# Designing a nanobody against a carboxypeptidase-like regulatory domain

A phenylalanine sits in a loop at this binding site, offering its flat ring to a partner. The target is a carboxypeptidase-like regulatory domain-containing protein from a Sphingobacteriaceae bacterium, and the binder is a nanobody. All structures and changes in binding described here are computed, not measured.

Target sequence: MKRLLYILTALTLSLGTFANDDRNGGKEVTKTVFIKVTDSQGEELAGAKVVLAETGKEYITDFNGQIQITIKTTETLTLKVNSLGYNEVTLKSSELNTFTELSLSSL

Starting nanobody: QVQLVESGGGLVQAGGSLRLSCAASGYTGDDYTIGWFRQAPGKEREGVAAMPIDLNFILYADSVKGRFTISRDKGKNTVYLQMDSLKPEDTATYYCAAIYLDSSGKRVTQWGQGTQVTVSS

Predicted structure:
Amino acid sequence: MKRLLYILTALTLSLGTFANDDRNGGKEVTKTVFIKVTDSQGEELAGAKVVLAETGKEYITDFNGQIQITIKTTETLTLKVNSLGYNEVTLKSSELNTFTELSLSSL
Amino acid sequence: QVQLVESGGGLVQAGGSLRLSCAASGYTGDDYTIGWFRQAPGKEREGVAAMPIDLNFILYADSVKGRFTISRDKGKNTVYLQMDSLKPEDTATYYCAAIYLDSSGKRVTQWGQGTQVTVSS
């Protein structure tokens, strides 16, 4: 399976999110972001935790190191990414592309 | 050093069930993840289910969601994999693995010896 199939699925979702249909001139609009977490050698990290600091929502990477999150485009949220034995990575939701890859460094 | 012993594998017809056990010993810490992995002949080892000890989540591979259930006994020395609605493609050697930090703070994966699961059609 099928990294190629996953990539095509992500591109399809990207097209949906670029159709900027502003129904209410600044009403909250959501976007879906796919995050892949790896170690410094590109090996996928399952079970890594992503926390939205402002809301406390938590997400866990699957066995392909991936998660899907939905965020409001009107907010900038802080993501903290942790995995056992790795340094924490902090980033803002404004830094996220539709597909974002993060590499964690070992403690 | 952690030692892991799997048991409960066997031959089962499609649609049947098996329960795998992973007994852990020799570990003095309490901050580890235990999970199940599998490897079919000629294929790479893949993750099946995991219980990260520092998280309140259980992780399943998409191919087993709704059919397999990972659990741990109250003593946390034995982890189980209940496998229901088994399919021929579930045929593999199933391994228990423990993931933890060693005394120097480095991440270690310790593997069990594996138990064979064969699902006949």

Numbering runs sequentially along each chain, without an antibody scheme. The target's Phe63 initially meets binder Phe37 in the framework and Ala50 and Leu59 in CDR2. Binder CDR3 reaches another target loop, spanning Ser83 to Tyr86.

Each mutant carries swaps in the binder and is compared with the template, the best design so far. Swaps carry forward only when the mutant becomes the template.

## Mutant 1

Q: Is D54Y+L55F predicted to enhance binding to the target?

A: No, predicted binding is essentially unaltered. In CDR2, Phe55 keeps leucine's contact with target Lys49 and adds Ser83, while position 54 has no steady partner either way. Binder Leu59 also reaches target Ala46, without evident benefit.

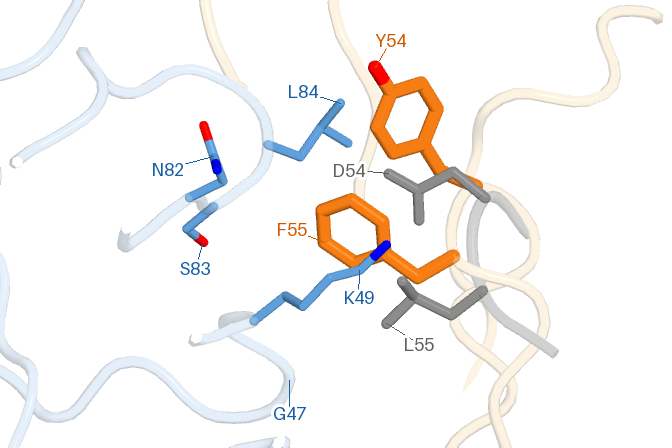
L55F+D54Y near target Lys49 and Ser83, with the old binder laid onto the new pose, old side chains gray, new ones orange and target residues blue. Dashes in these pictures mark polar contacts in a single prediction; the discussion ignores those that don't recur across predictions.

## Mutant 2

Q: What should L59P+R107K do to affinity?

A: Lower it, by prediction, and the binder cannot be placed reliably. In the template, Leu59 rests against target Asp62 and Phe63. CDR3's Arg107 hydrogen-bonds to target Ser83 and the Leu84 backbone and lies against Tyr86. Lysine keeps the charge but lacks arginine's flat, branched tip, while proline constrains the backbone. Either could be responsible.

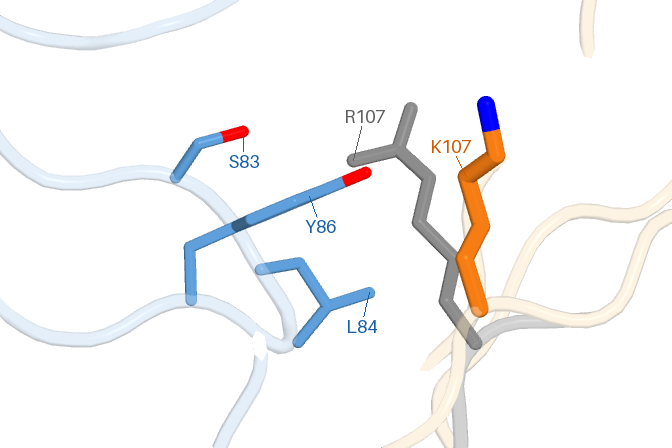
R107K laid onto the earlier pose, beside target Ser83, Leu84 and Tyr86.

## Mutant 3

Q: With D54Q+R107W, does predicted binding drop?

A: Yes, it drops, and the pose is uncertain. Binder Asp54 has no lasting contact to lose, so suspicion falls on position 107, where a rigid tryptophan may not reproduce arginine's hydrogen bonds.

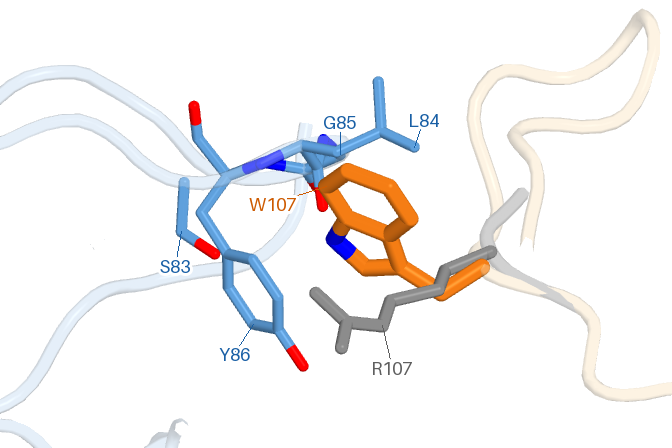
R107W laid onto the earlier pose, beside target Ser83 through Tyr86.

## Mutant 4

Q: What binding outcome is expected for L55I+L59I relative to the template?

A: Likely comparable. Binder Ile55 loses target Lys49, while Ile59 keeps Asp62 and Phe63 and adds Ile60. An aliphatic side chain of leucine's size seems acceptable at 59.

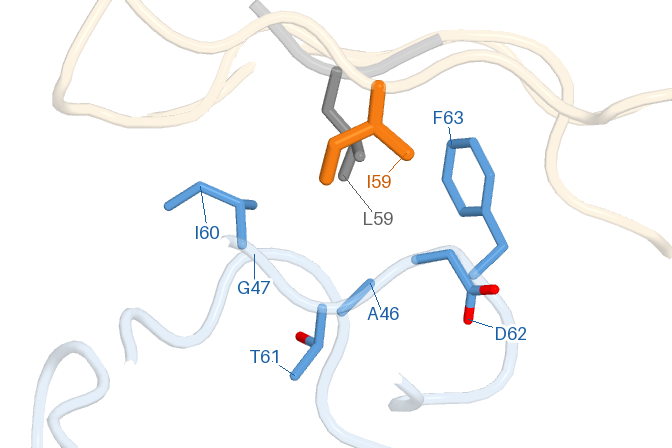
L59I beside target Ile60, Asp62 and Phe63.

## Mutant 5

Q: In deciding what to keep, should we expect L55K+L59I to bind worse than the template?

A: No, it is predicted to bind about the same. Binder Lys55 finds no steady partner, and Ile59 touches target Ile60 and Phe63 but not Asp62. Leu55's contact with target Lys49 again looks dispensable.

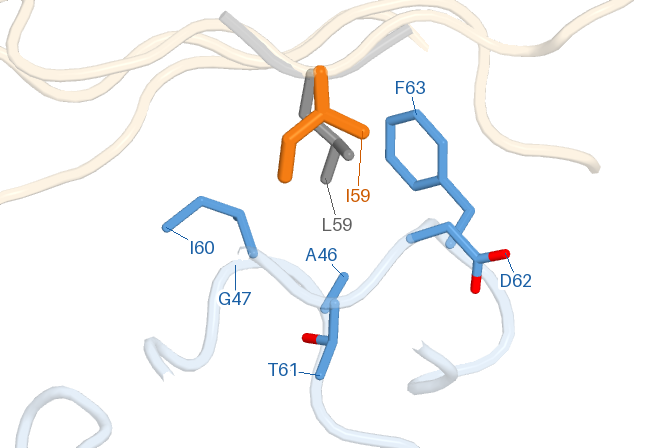
L59I with target Ile60, Asp62 and Phe63.

## Mutant 6

Q: Does N56G+F57Y enhance modelled binding?

A: No, it stays much the same. In CDR2, Tyr57 keeps phenylalanine's contact with target Ile60 but loses Glu58, and binder Leu55 leaves target Lys49. Position 56 has no steady contact before or after.

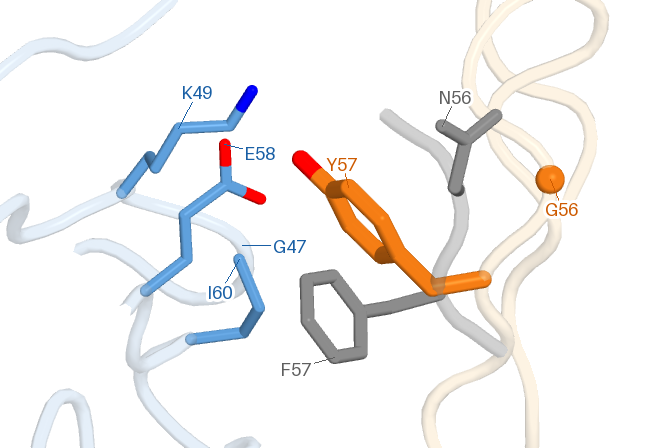
F57Y+N56G near target Lys49, Glu58 and Ile60.

## Mutant 7

Q: What should P52F+F57K do to affinity?

A: Raise it greatly, by prediction, so this becomes the template. Where CDR2's Pro52 had no steady partner, Phe52 covers target Ala46, Gly47 and Ile60. Alanine and glycine are small, plausibly leaving room for a ring to lie close. Binder Lys57 retains target Ile60 but not Glu58, and Arg107 loses its bond to target Ser83. Phe52 is the likelier contributor, though neither swap is tested alone.

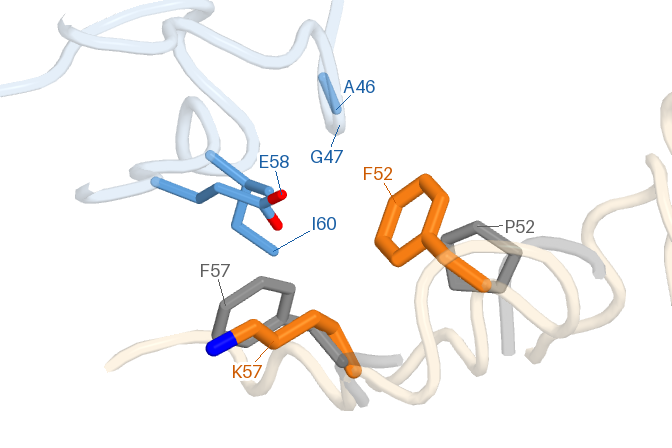
P52F+F57K beside target Ala46, Gly47, Glu58 and Ile60.

## Mutant 8

Q: With Y100F+R107Y, does predicted binding drop?

A: Yes, steeply, and no dependable pose emerges. CDR3's Tyr100 only grazes target Leu84, whereas Arg107 bonds to that residue's backbone and leans on Tyr86. Losing arginine is probably the greater cost.

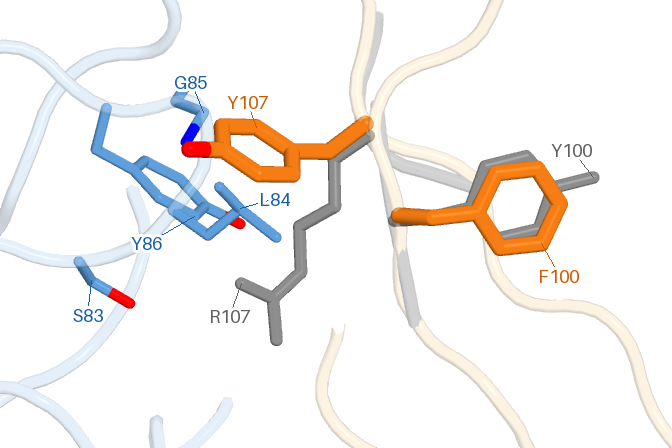
R107Y+Y100F laid onto the earlier pose, beside target Ser83 through Tyr86.

## Mutant 9

Q: What binding outcome is expected for F52Y+R107H?

A: Likely much impaired, with the binder's placement unresolved. Tyr52 adds a hydroxyl to a ring that lay against a largely nonpolar target patch. His107 may be too short to reach the target's Leu84 backbone. The effects cannot be separated.

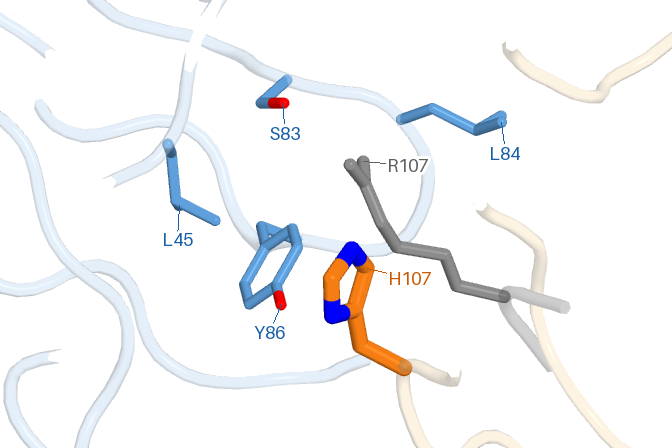
R107H near target Ser83, Leu84 and Tyr86.

## Mutant 10

Q: Should we expect F52P+D54P to bind worse than the template?

A: Yes, far worse in the prediction, with no trustworthy pose. Restoring Pro52 removes the ring covering target Ala46, Gly47 and Ile60. This supports Phe52's importance, although another proline at 54 could also distort CDR2.

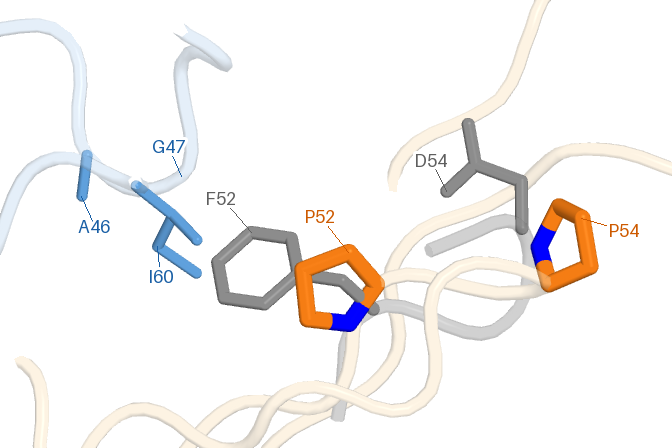
F52P+D54P near target Ala46, Gly47 and Ile60.

## Mutant 11

Q: Is L55H+L101Y predicted to enhance binding?

A: No, it is predicted to reduce it. Binder His55 keeps target Lys49 and hydrogen-bonds to the Gly47 backbone. CDR3's Tyr101 keeps leucine's contact with target Leu84, bonds to its backbone and reaches Gly85. Binder Asp54 and Leu59 gain target Leu84 and Ile60 respectively, and Lys57 forms a salt bridge with target Glu58.

However, binder Arg107 loses its bond to the Leu84 backbone. That loss may outweigh the gains, so extra contacts need not mean a better design.

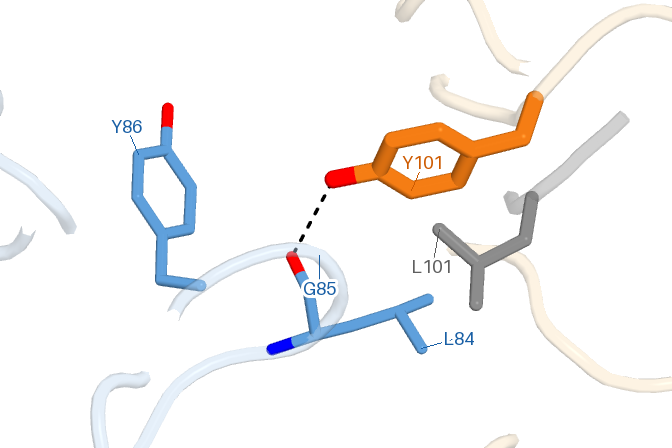
L101Y beside target Leu84, Gly85 and Tyr86.

## Mutant 12

Q: What should T33Q+G105Q do to affinity?

A: Raise it, by prediction, making this the new template. CDR1's Thr33 had no steady contact, but the longer glutamine reaches target Leu84. Position 105 in CDR3 remains without a partner. The added reach may explain the gain, though an indirect effect of Gln105 is possible.

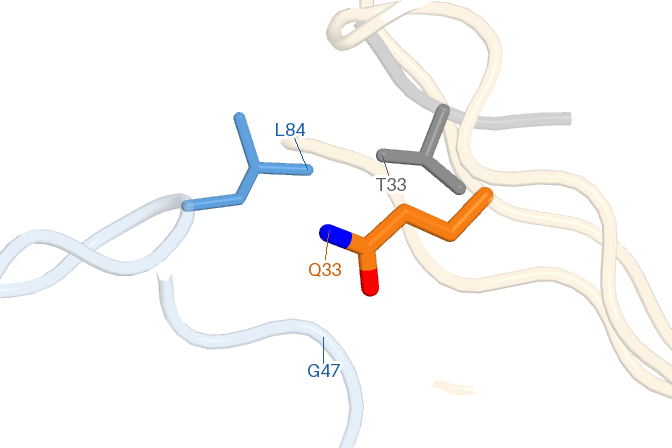
T33Q near target Gly47 and Leu84.

## Mutant 13

Q: With L59F+I99Y, does predicted binding drop?

A: Yes, sharply, and the docking is unreliable. A ring at binder 59 may crowd target Asp62 and Phe63, where leucine and isoleucine fit. Tyr99 also adds bulk in CDR3, where isoleucine only brushed target Leu84.

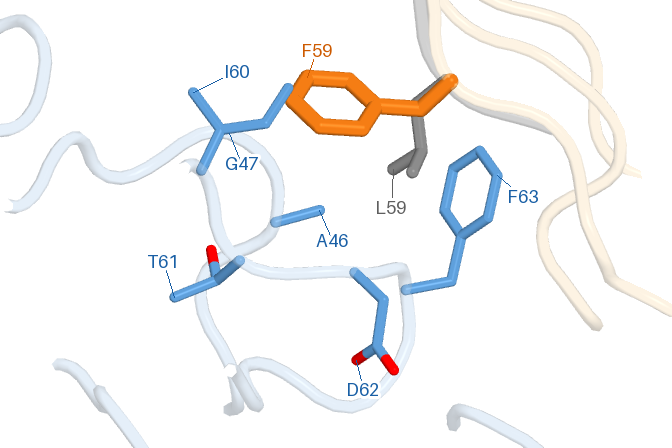
L59F laid onto the earlier pose, beside target Ile60, Asp62 and Phe63.

## Mutant 14

Q: What binding outcome is expected for A50Q+K57Y?

A: Likely improved, and this becomes the template. Binder Gln50 meets target Phe63 and Tyr57 meets Ile60, just as their predecessors did. Meanwhile, binder Phe52 loses target Ile60 and Leu55 loses Lys49. The new side chains may fit more snugly, but the contacts alone do not explain the gain.

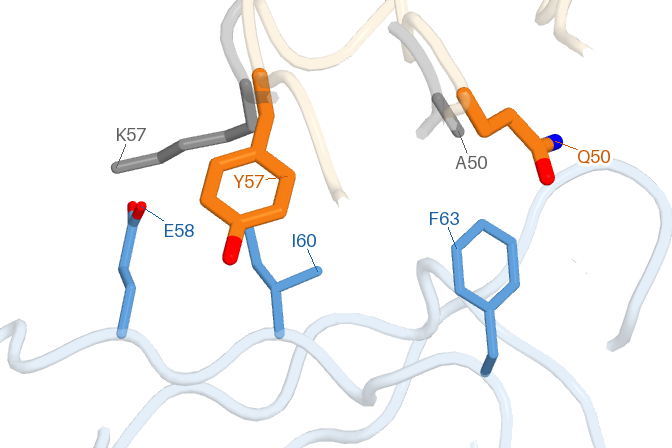
K57Y+A50Q beside target Glu58, Ile60 and Phe63.

## Mutant 15

Q: Should we expect Q50Y+L101M to bind worse than the template?

A: Yes, predicted binding is far worse. Binder Tyr50 still touches target Phe63, and Met101 keeps target Leu84 while adding Gly85. No lost contact accounts for the decline, though tyrosine might be too bulky where alanine and glutamine fit.

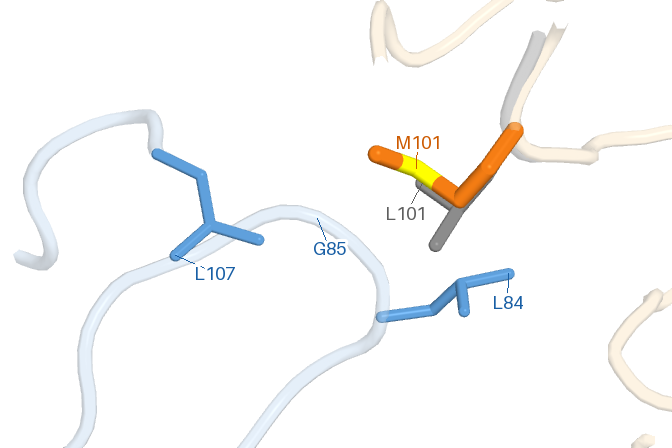
L101M near target Leu84, Gly85 and Leu107.

## Mutant 16

Q: Does F52L+L59H enhance modelled binding?

A: No, it reduces it severely and leaves the pose in doubt. Binder Leu52 lacks a flat face to lay over target Ala46 and Gly47, while His59 brings a polar ring to Asp62 and Phe63. Both may contribute.

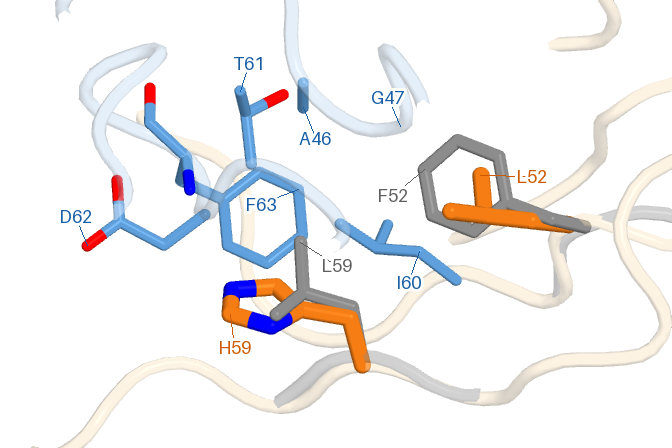
L59H+F52L laid onto the earlier pose, near target Ala46, Gly47, Asp62 and Phe63.

## Mutant 17

Q: What should L59F+L101S do to affinity?

A: Lower it greatly, by prediction, with no settled binding mode. Phenylalanine at binder 59 again accompanies a loss, consistent with crowding near target Phe63. Ser101 also removes much of the nonpolar surface that met target Leu84.

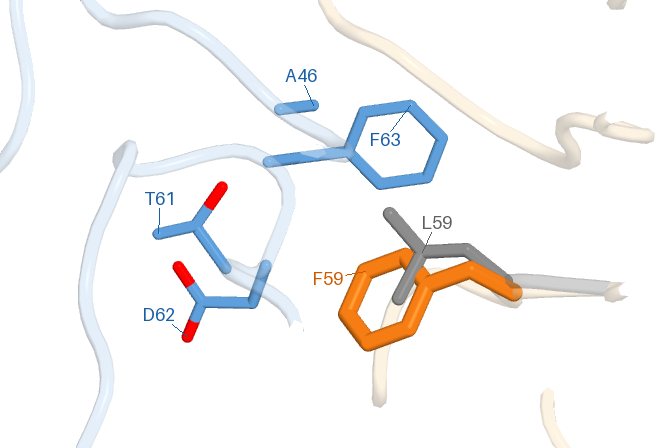
L59F laid onto the earlier pose, beside target Asp62 and Phe63.

## Mutant 18

Q: With Y100V+R107M, does predicted binding drop?

A: Yes, heavily, and the model cannot place the binder with confidence. Binder Met107 is long, but its side chain cannot donate arginine's hydrogen bond to the target's Leu84 backbone. Val100 replaces a tyrosine that scarcely met the target but may have supported CDR3.

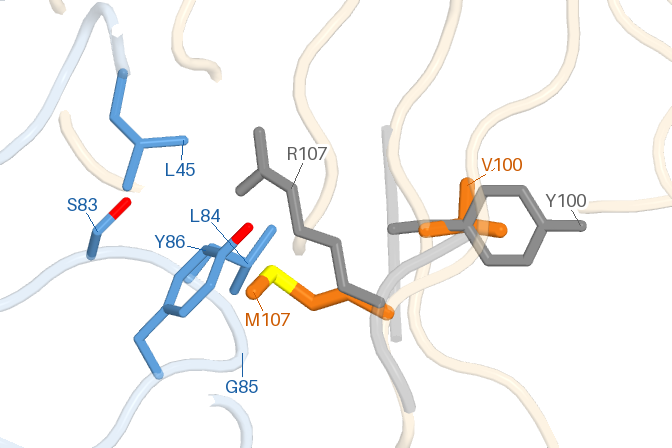
R107M+Y100V laid onto the earlier pose, beside target Ser83 through Tyr86.

## The final design

Mutant 14 is the best overall, carrying T33Q+A50Q+P52F+F57Y+G105Q relative to the start. It is predicted to bind far better than the starting nanobody, with moderate confidence in the modelled interface.

Final nanobody: QVQLVESGGGLVQAGGSLRLSCAASGYTGDDYQIGWFRQAPGKEREGVAQMFIDLNYILYADSVKGRFTISRDKGKNTVYLQMDSLKPEDTATYYCAAIYLDSSQKRVTQWGQGTQVTVSS

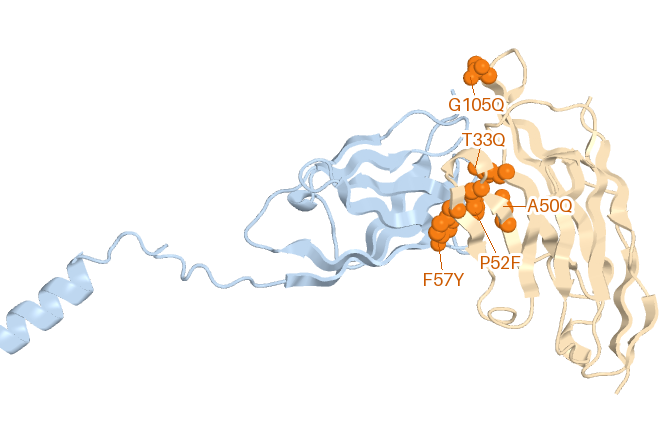
The final complex, with the target pale blue, the binder pale orange and side chains that differ from the start as orange spheres.

## What this target wants

In CDR2, the predictions favor phenylalanine at 52 over target Ala46 and Gly47, and leucine or isoleucine at 59 beside target Phe63. They also favor Gln50 against target Phe63 together with Tyr57 against Ile60. Binder positions 54 to 56 appear more forgiving.

Around target Leu84, the predictions favor Gln33, introduced alongside Gln105, and keeping Leu101 and Arg107. The arginine bonds to the target's Leu84 backbone and rests against Tyr86. Every mutant that replaces it has weaker predicted binding, even with lysine.

The predictions argue against rings or proline at binder 59, tyrosine at 50, and replacing Phe52, Leu101 or Arg107. Because all swaps come in pairs, these are inferred preferences rather than isolated effects.